# A nanobody against a diatom NIPSNAP domain-containing protein

A site made largely of loops poses an awkward chemical problem: exposed backbone groups and acidic side chains are already well served by water, and the hydrophobic surface between them is scattered. The target here, a NIPSNAP domain-containing protein from Bacillariophyta, presents such a site to a nanobody (VHH). All structures and outcomes below are computed rather than measured, with each mutation judged by how a prediction model rates the resulting interface.

Target sequence: MSRAPGLGRALQTLRVGSLPPTAIRTATATRSSSSSPLVELREYALKPEFSTPYLYATGTAADLRKSLSPLRFFSMPDTGGELNKATHAYYYQGGHEERNAKRAAMATNAEWKAYLESCRPCMNSQSSLLFVEAPLVGQMDQVLGLADEPQSDNGNDTILEIRRYKLKLGYDTVPKFLNLFAQGLPSKLNADGTDPTTSLVTLLYCEVGRLNEVIEIWRHGDGSAAMEQSRVAARNAHEWREAIASIADLAIEFSSTIHKPAPFSPIR

Starting nanobody: QLQLVESGGGLVQAGGSMRLSCAASGTISDFIMGWHRQAPGKQRELVAKIRNSSTYYDDSVKGRFTISRDNTKNTVYLQMNSLKVEDTAVYYCAAEAIIIRFLYYWGQGTQVTVSS

Backbone model:
């Protein structure tokens, strides 16, 4: 049983797409380092009457999914938008090449095909979006890339807070967002009154999909009460408040959804 | 680099009280401090966490256990009251960095045995 590489060899491949993309990507792509890591968010819109059988079948096949793909979380919305929309995330340390190879291998796996046949009638639609983890997440030893550490808490009460930003168009809007977020984040993390079970899961900006989208994901191990307590604490985090005010000038729309991770989710 | 040493474990009768201490070799103000426990044949489970002055308790210990910290002494405490036989476990002190994710330090553990 092979394990995903990447732990303990903390060399980060520079992301090619932040500068004139054609010249830089071509030159950088011929170097020896692997592609930049990618995060794939997949969402399945389920028929409401099939959510329970879908989750049961998916739970039964959870070990198979984990053996075939680098799953990091699998969650269902609780509130904040459309319900019955299974969300799951995959971390591809080897970027597009790894994703292509693993998706091709899944397409020929007989057990996986059988699982898909059982689940396809449960769905109205599927979507896939590709993201890159912000550099500040790498400075925090990237949560989604460190799959081998056990979760240390007991939590059937865990929620995932998924915050989505739609930013104004422009070459520098996402980089400005990321810089402001990085400047403010330490004061939010250190704010007095923050719940001990609150932690940042990741910060993502879109690679394939809505290119002006940024996604911020938090875990609250003690549920919505922890989220509320931590949100109140963050109101007194002055550097965070300044950063968010400046970020608001970059945003067209900001939304939040609350998810509950499935029992088989690696992050839960 | 941060070393954690637990003390205060031992044998106690059900209904009794016990206080665990965790001495750190350095400054703990930048860490989320916690207590975990592992009963024989079970997985390690979180008991309590403290982040600055905010606390979290597992439902099985709420109202009976109190976590506290003294940053000037670099020490974390777990006051355990109304002990039950089910609380029998090895108790581990843990430090989780607030800023640097996955930076954890663990103590070697102290045995707590609750007799009926």

Numbering runs sequentially along each chain and follows no antibody scheme. Each variant is built on, and compared with, the best design so far, called the parent sequence. All mutations are in the binder.

## CDR3 and CDR2 side chains at the target surface

R101V shortens the binder's Arg101, a CDR3 residue that rests against target Ser199. The mutation is predicted to diminish binding. Val101 still meets Ser199 and adds target Leu200, but the nanobody sits differently. A short, branched side chain may be a poor substitute for the reach of arginine, although the contacts alone do not explain the loss. Arg101 stays.

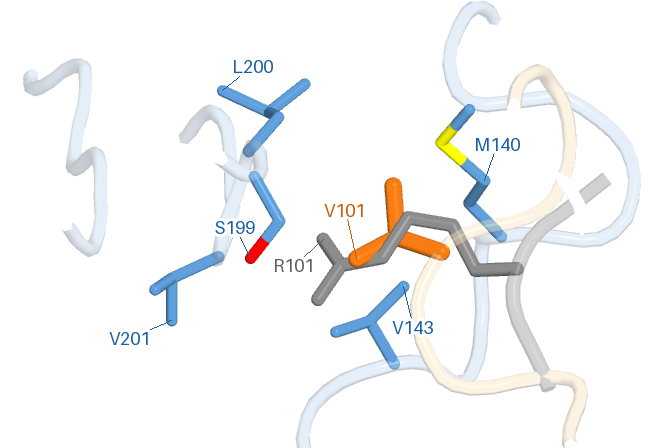
R101V, with the old side chain in gray, the new one in orange, and target residues including Ser199, Leu200 and Val201 in blue. These views use one predicted model apiece and draw its polar contacts as dashes; the text counts only contacts that most of the models share.

S54N alters CDR2, where Ser54 lies against target Gly193 and Pro196 and hydrogen-bonds to both Gln229 and the Gly193 backbone. This variant is predicted to be severely damaging, and no reliable binding pose emerges. Serine probably fits a space beside the target loop that is too tight for a larger amide.

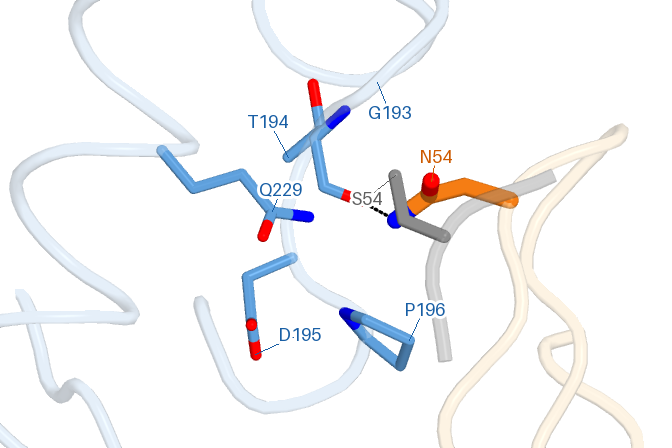
S54N beside target Gly193, Pro196 and Gln229.

Y104R puts a positive charge in CDR3 in place of Tyr104, which has no consistent partner on the target. It is predicted to be tolerated, with no real gain or loss. Arg104 reaches target Ser152 as the pose adjusts, but that contact apparently adds little, and the parent sequence stands.

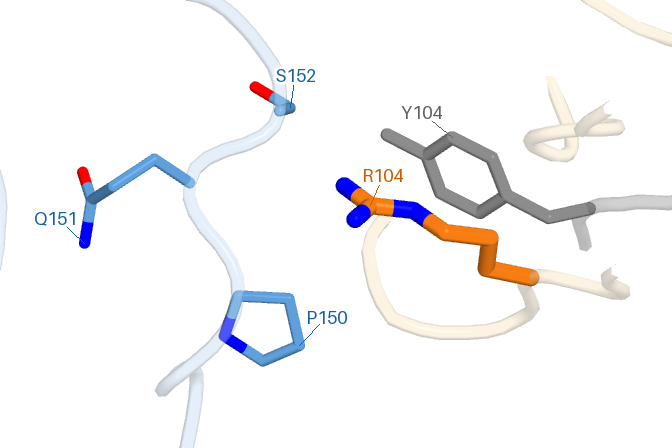
Y104R with target Pro150, Gln151 and Ser152.

T55N+Y104R pairs the same replacement of the unengaged Tyr104 with a change at CDR2 Thr55, which only grazes target Pro196. Predicted binding is essentially unchanged. Asn55 grazes Pro196 in turn, while Arg104 now forms a salt bridge with target Glu149. An exposed ion pair often barely repays the cost of shedding water, which may be the case here. Neither mutation is kept.

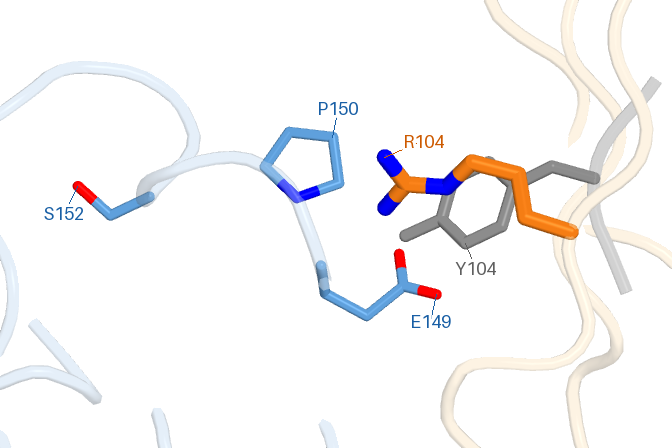
Y104R, from T55N+Y104R, with target Glu149, Pro150 and Ser152.

I32N+R101Y makes CDR1 Ile32 polar and CDR3 Arg101 aromatic. In the parent sequence, the first brushes target Pro196 and the second leans on Ser199. Together they are predicted to diminish binding sharply. The complex cannot be modelled with confidence, so lost hydrophobic support at position 32 and a poorly fitting ring at 101 both remain possible causes.

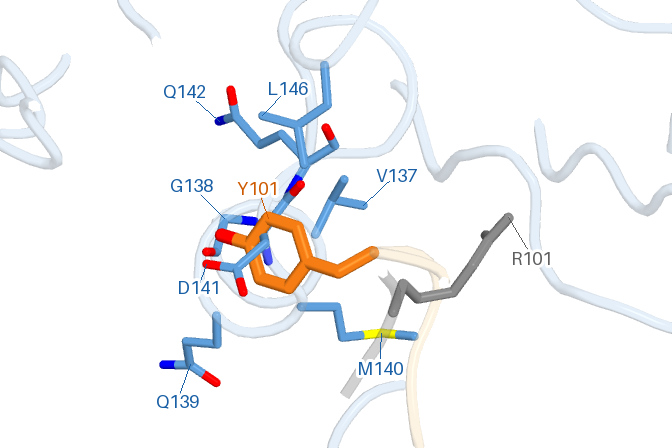
R101Y, overlaid on the parent pose, near target Gln139, Met140, Gln142 and Leu146.

## The target segment from Pro186 to Thr198

R51N replaces CDR2 Arg51, which hydrogen-bonds to the backbone of target Leu189, Asp195 and Thr198 while lying along Thr194 and Pro196. The change is predicted to be highly damaging and leaves the nanobody without a dependable placement. A guanidinium group can donate to several backbone carbonyls at once, and asparagine likely has neither the length nor the geometry to do so here.

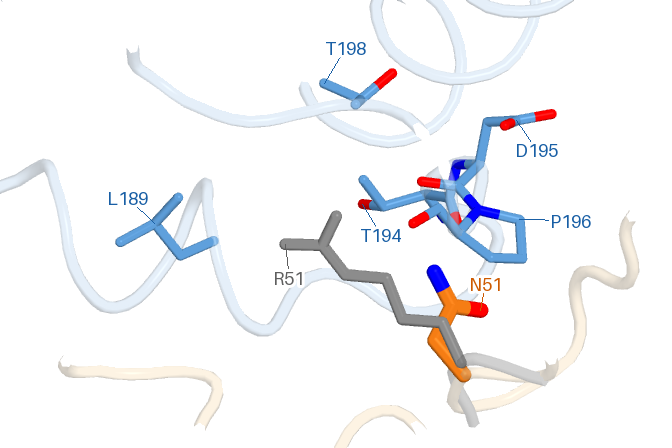
R51N, overlaid on the parent pose, with target Leu189, Asp195 and Thr198.

K49F exchanges CDR2 Lys49, which sits against target Pro196, for an aromatic residue. Binding is predicted to diminish greatly, with no trustworthy pose to inspect. Although aromatic rings often stack well on proline, this position may need a slender, flexible chain. The lysine's charge could also suit the acidic surroundings.

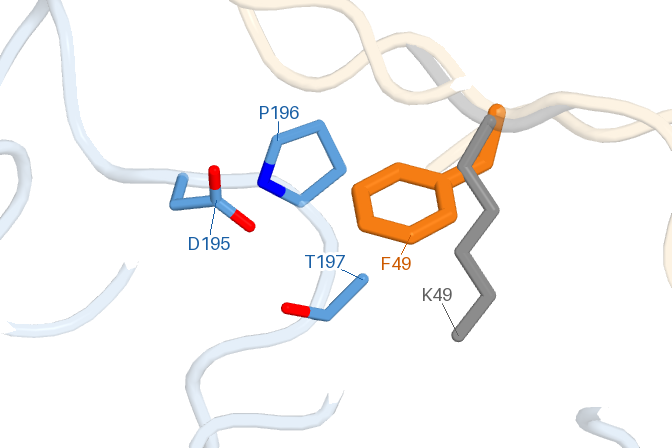
K49F, overlaid on the parent pose, beside target Asp195, Pro196 and Thr197.

I99D+F102Y changes two hydrophobic CDR3 residues: Ile99 contacts target Pro186 and Leu189, and Phe102 contacts Val143 and Leu146. The pair is predicted to be very damaging, and the binding mode becomes uncertain. Pressing a carboxylate against nonpolar proline and leucine is a plausible cause, though this variant alone cannot separate the two mutations.

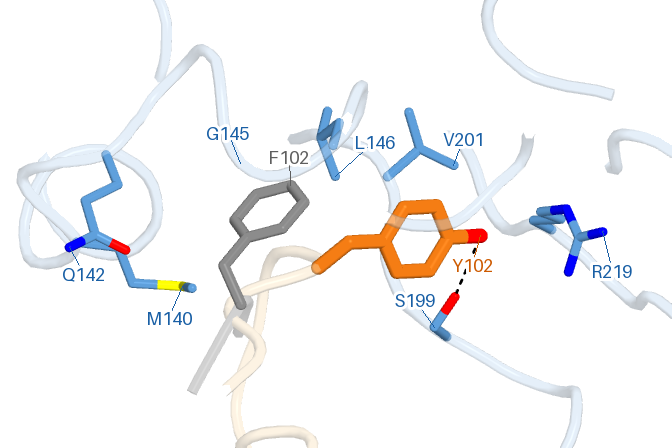
F102Y, from I99D+F102Y, among target residues including Met140, Gln142 and Leu146.

N52D turns the amide of CDR2 Asn52 into a carboxylate. The asparagine makes only glancing contact with target Asn190, Ala191 and Asp192. A strongly damaging effect is predicted, and no convincing complex forms in the model. Because the shape hardly changes, the likely explanation is repulsion from target Asp192, loss of a hydrogen-bond donor, or both.

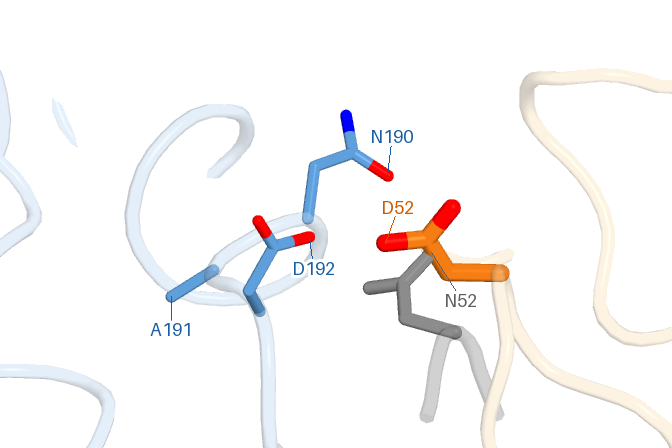
N52D next to target Asn190, Ala191 and Asp192.

R51F places a ring where Arg51 bonds to the backbone of target Leu189, Asp195 and Thr198. It is predicted to diminish binding steeply, and the pose is unresolved. Phenylalanine supplies bulk but no side-chain donors. Read alongside R51N, this suggests that the position needs reach and hydrogen bonding together.

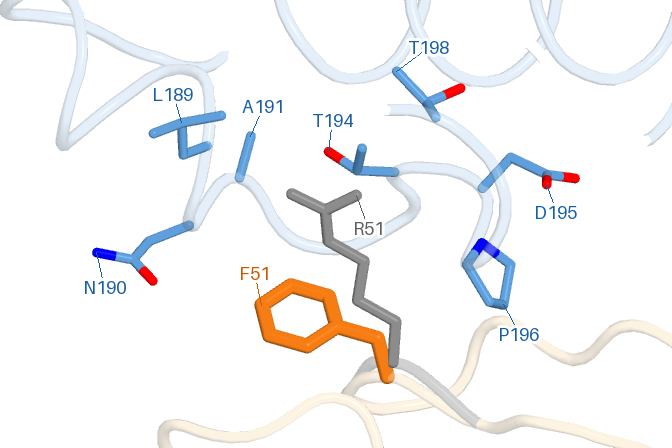
R51F, overlaid on the parent pose, with target Leu189, Thr194, Asp195, Pro196 and Thr198.

S54K introduces a long, charged side chain at Ser54, the binder's partner for target Gly193, Pro196 and Gln229. The mutation is predicted to be deeply damaging, with no pose reliable enough to assign contacts. Lysine and asparagine differ in charge but are both larger than serine, which strengthens the case for crowding.

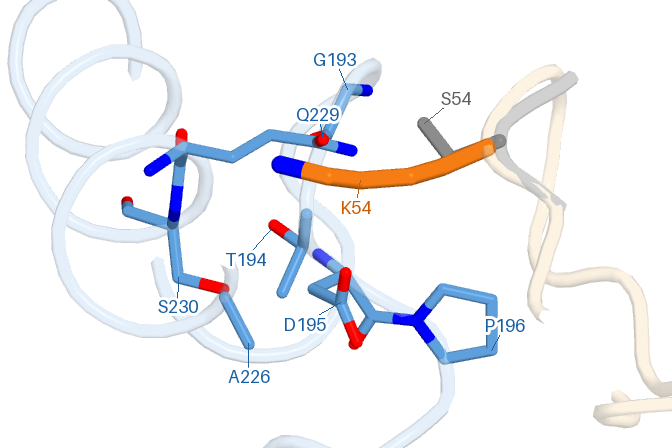
S54K, overlaid on the parent pose, near target Gly193, Pro196, Ala226 and Gln229.

N52M+R101W puts hydrophobic residues at Asn52, which skims target residues 190 to 192, and at Arg101, which meets Ser199. This combination is predicted to diminish binding markedly. Without a credible pose, the loss cannot be assigned to either the missing amide or the bulky indole. The starting nanobody remains the parent sequence.

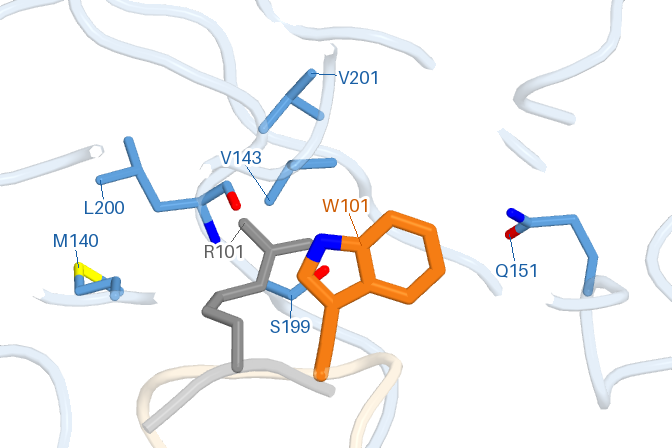
R101W, overlaid on the parent pose, with target Met140, Val143, Ser199 and Val201.

## The CDR3 flank and the CDR2 turn

F102Y adds a hydroxyl to Phe102, whose ring lies against target Val143 and Leu146. The mutation is predicted to be advantageous and enters the parent sequence. Tyr102 keeps the Val143 contact but not the one with Leu146, so the contacts offer no clear reason for the gain. The result does point to I99D as the likely liability in I99D+F102Y.

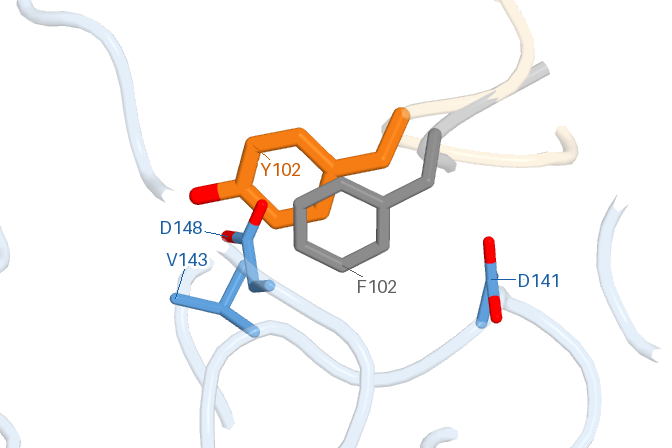
F102Y, with the earlier binder overlaid on the variant's pose, near target Asp141, Val143 and Asp148.

S54A+Y102G trims two side chains. In the current parent sequence, Ser54 touches target Pro196 and hydrogen-bonds to Gln229 and the Gly193 backbone, while Tyr102 rests on Val143. The pair is predicted to boost binding, and both mutations are carried forward. In a shifted pose, Ala54 nestles against Gly193 and Pro196, and Gly102 has no persistent target contact. The serine's hydrogen bonds thus appear dispensable here, consistent with small size mattering most at 54. Glycine may let CDR3 settle differently, but neither mutation can be credited alone.

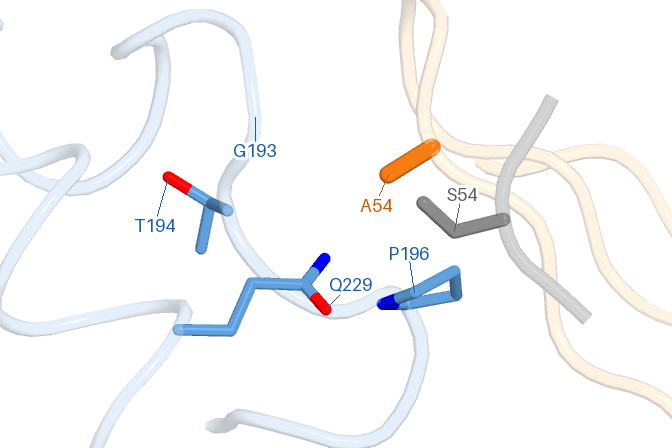
S54A, from S54A+Y102G, with target Gly193, Thr194, Pro196 and Gln229.

Y104E substitutes an acid for Tyr104, which now lightly brushes target Gln151. This variant is predicted to be advantageous and becomes the parent sequence. The pose moves again, and Glu104 hydrogen-bonds to Gln151. A defined polar contact may be worth more than a marginal aromatic one. Arginine was tolerated here in a different background, so no simple charge rule follows.

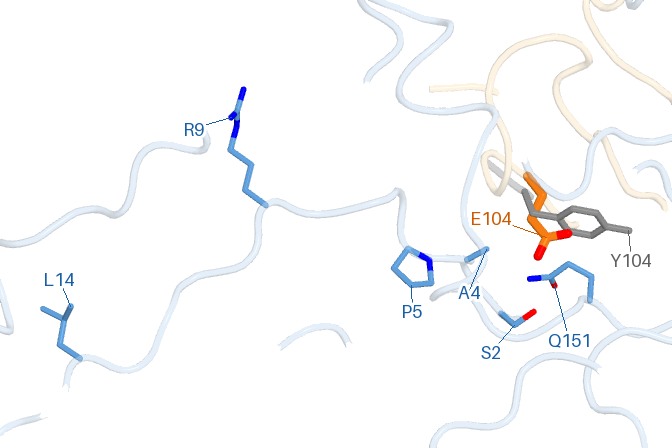
Y104E with target Gln151 and N-terminal target residues including Pro5 and Arg9.

N52E lengthens and charges Asn52, which in this parent sequence hydrogen-bonds to the backbone of target Asn190 and lies against Asp192. The mutation is predicted to be severely damaging and is not kept. No well-defined pose remains. Like aspartate, glutamate cannot donate the amide's hydrogen bond and would bring negative charge near Asp192, so the two results probably share a cause.

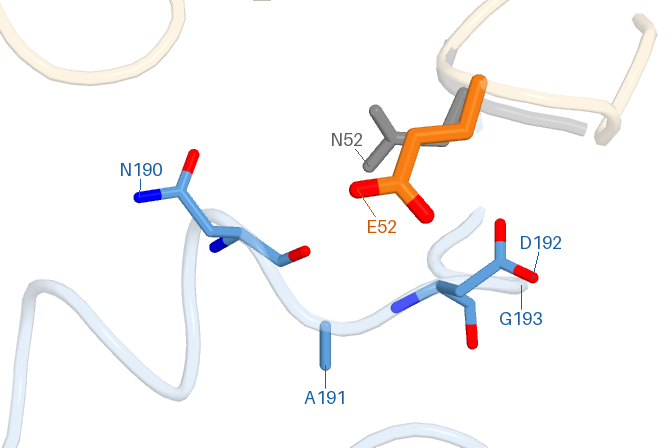
N52E, overlaid on the parent pose, beside target Asn190, Ala191, Asp192 and Gly193.

## The interface as a whole

The top-ranked design carries S54A+F102G+Y104E relative to the start. Its predicted binding is far better than that of the starting nanobody, and its interface is modelled with confidence.

Final nanobody: QLQLVESGGGLVQAGGSMRLSCAASGTISDFIMGWHRQAPGKQRELVAKIRNSATYYDDSVKGRFTISRDNTKNTVYLQMNSLKVEDTAVYYCAAEAIIIRGLEYWGQGTQVTVSS

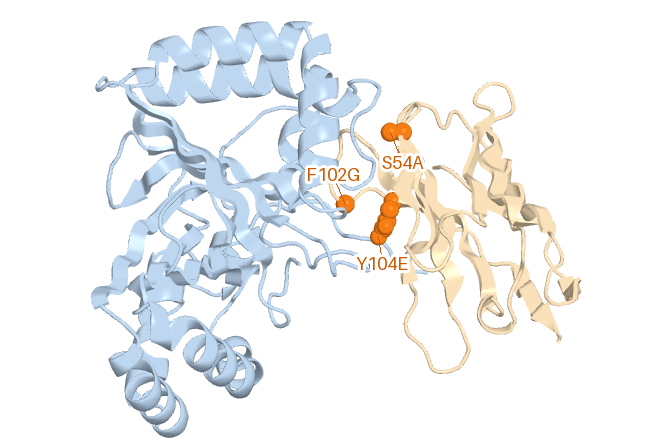
The final complex, with the target in pale blue, the binder in pale orange, and side chains that differ from the start as orange spheres.

The predictions favor a binder whose CDR2 closely fits the target stretch from Leu189 to Thr198. Binder Arg51 supplies a long donor to the backbone, Asn52 a neutral amide, and Lys49 a flexible chain against Pro196, while position 54 does best when small, as alanine or serine. In the final model, binder Ser53 also bonds to target Asp192, Tyr56 covers Pro196, Thr197 and Asp222, and Leu46 and Asp58 engage Asn154, though no variant tests these positions.

In CDR3, the favored design keeps hydrophobic Ile98 and Ile99 on target Leu189, with Ile99 also on Pro186. Binder Arg101 lies along target Leu144 and Gly145 and bonds to the Leu200 backbone. Position 102 needs no ring, at least alongside Ala54, and glutamate at 104 offers a polar partner for target Gln151.

The predictions argue against acids at binder position 52, larger side chains at 54, phenylalanine at 49, and replacing the arginine at 51 or 101. Less directly, they also disfavor a negative charge at 99, where the target presents a nonpolar surface.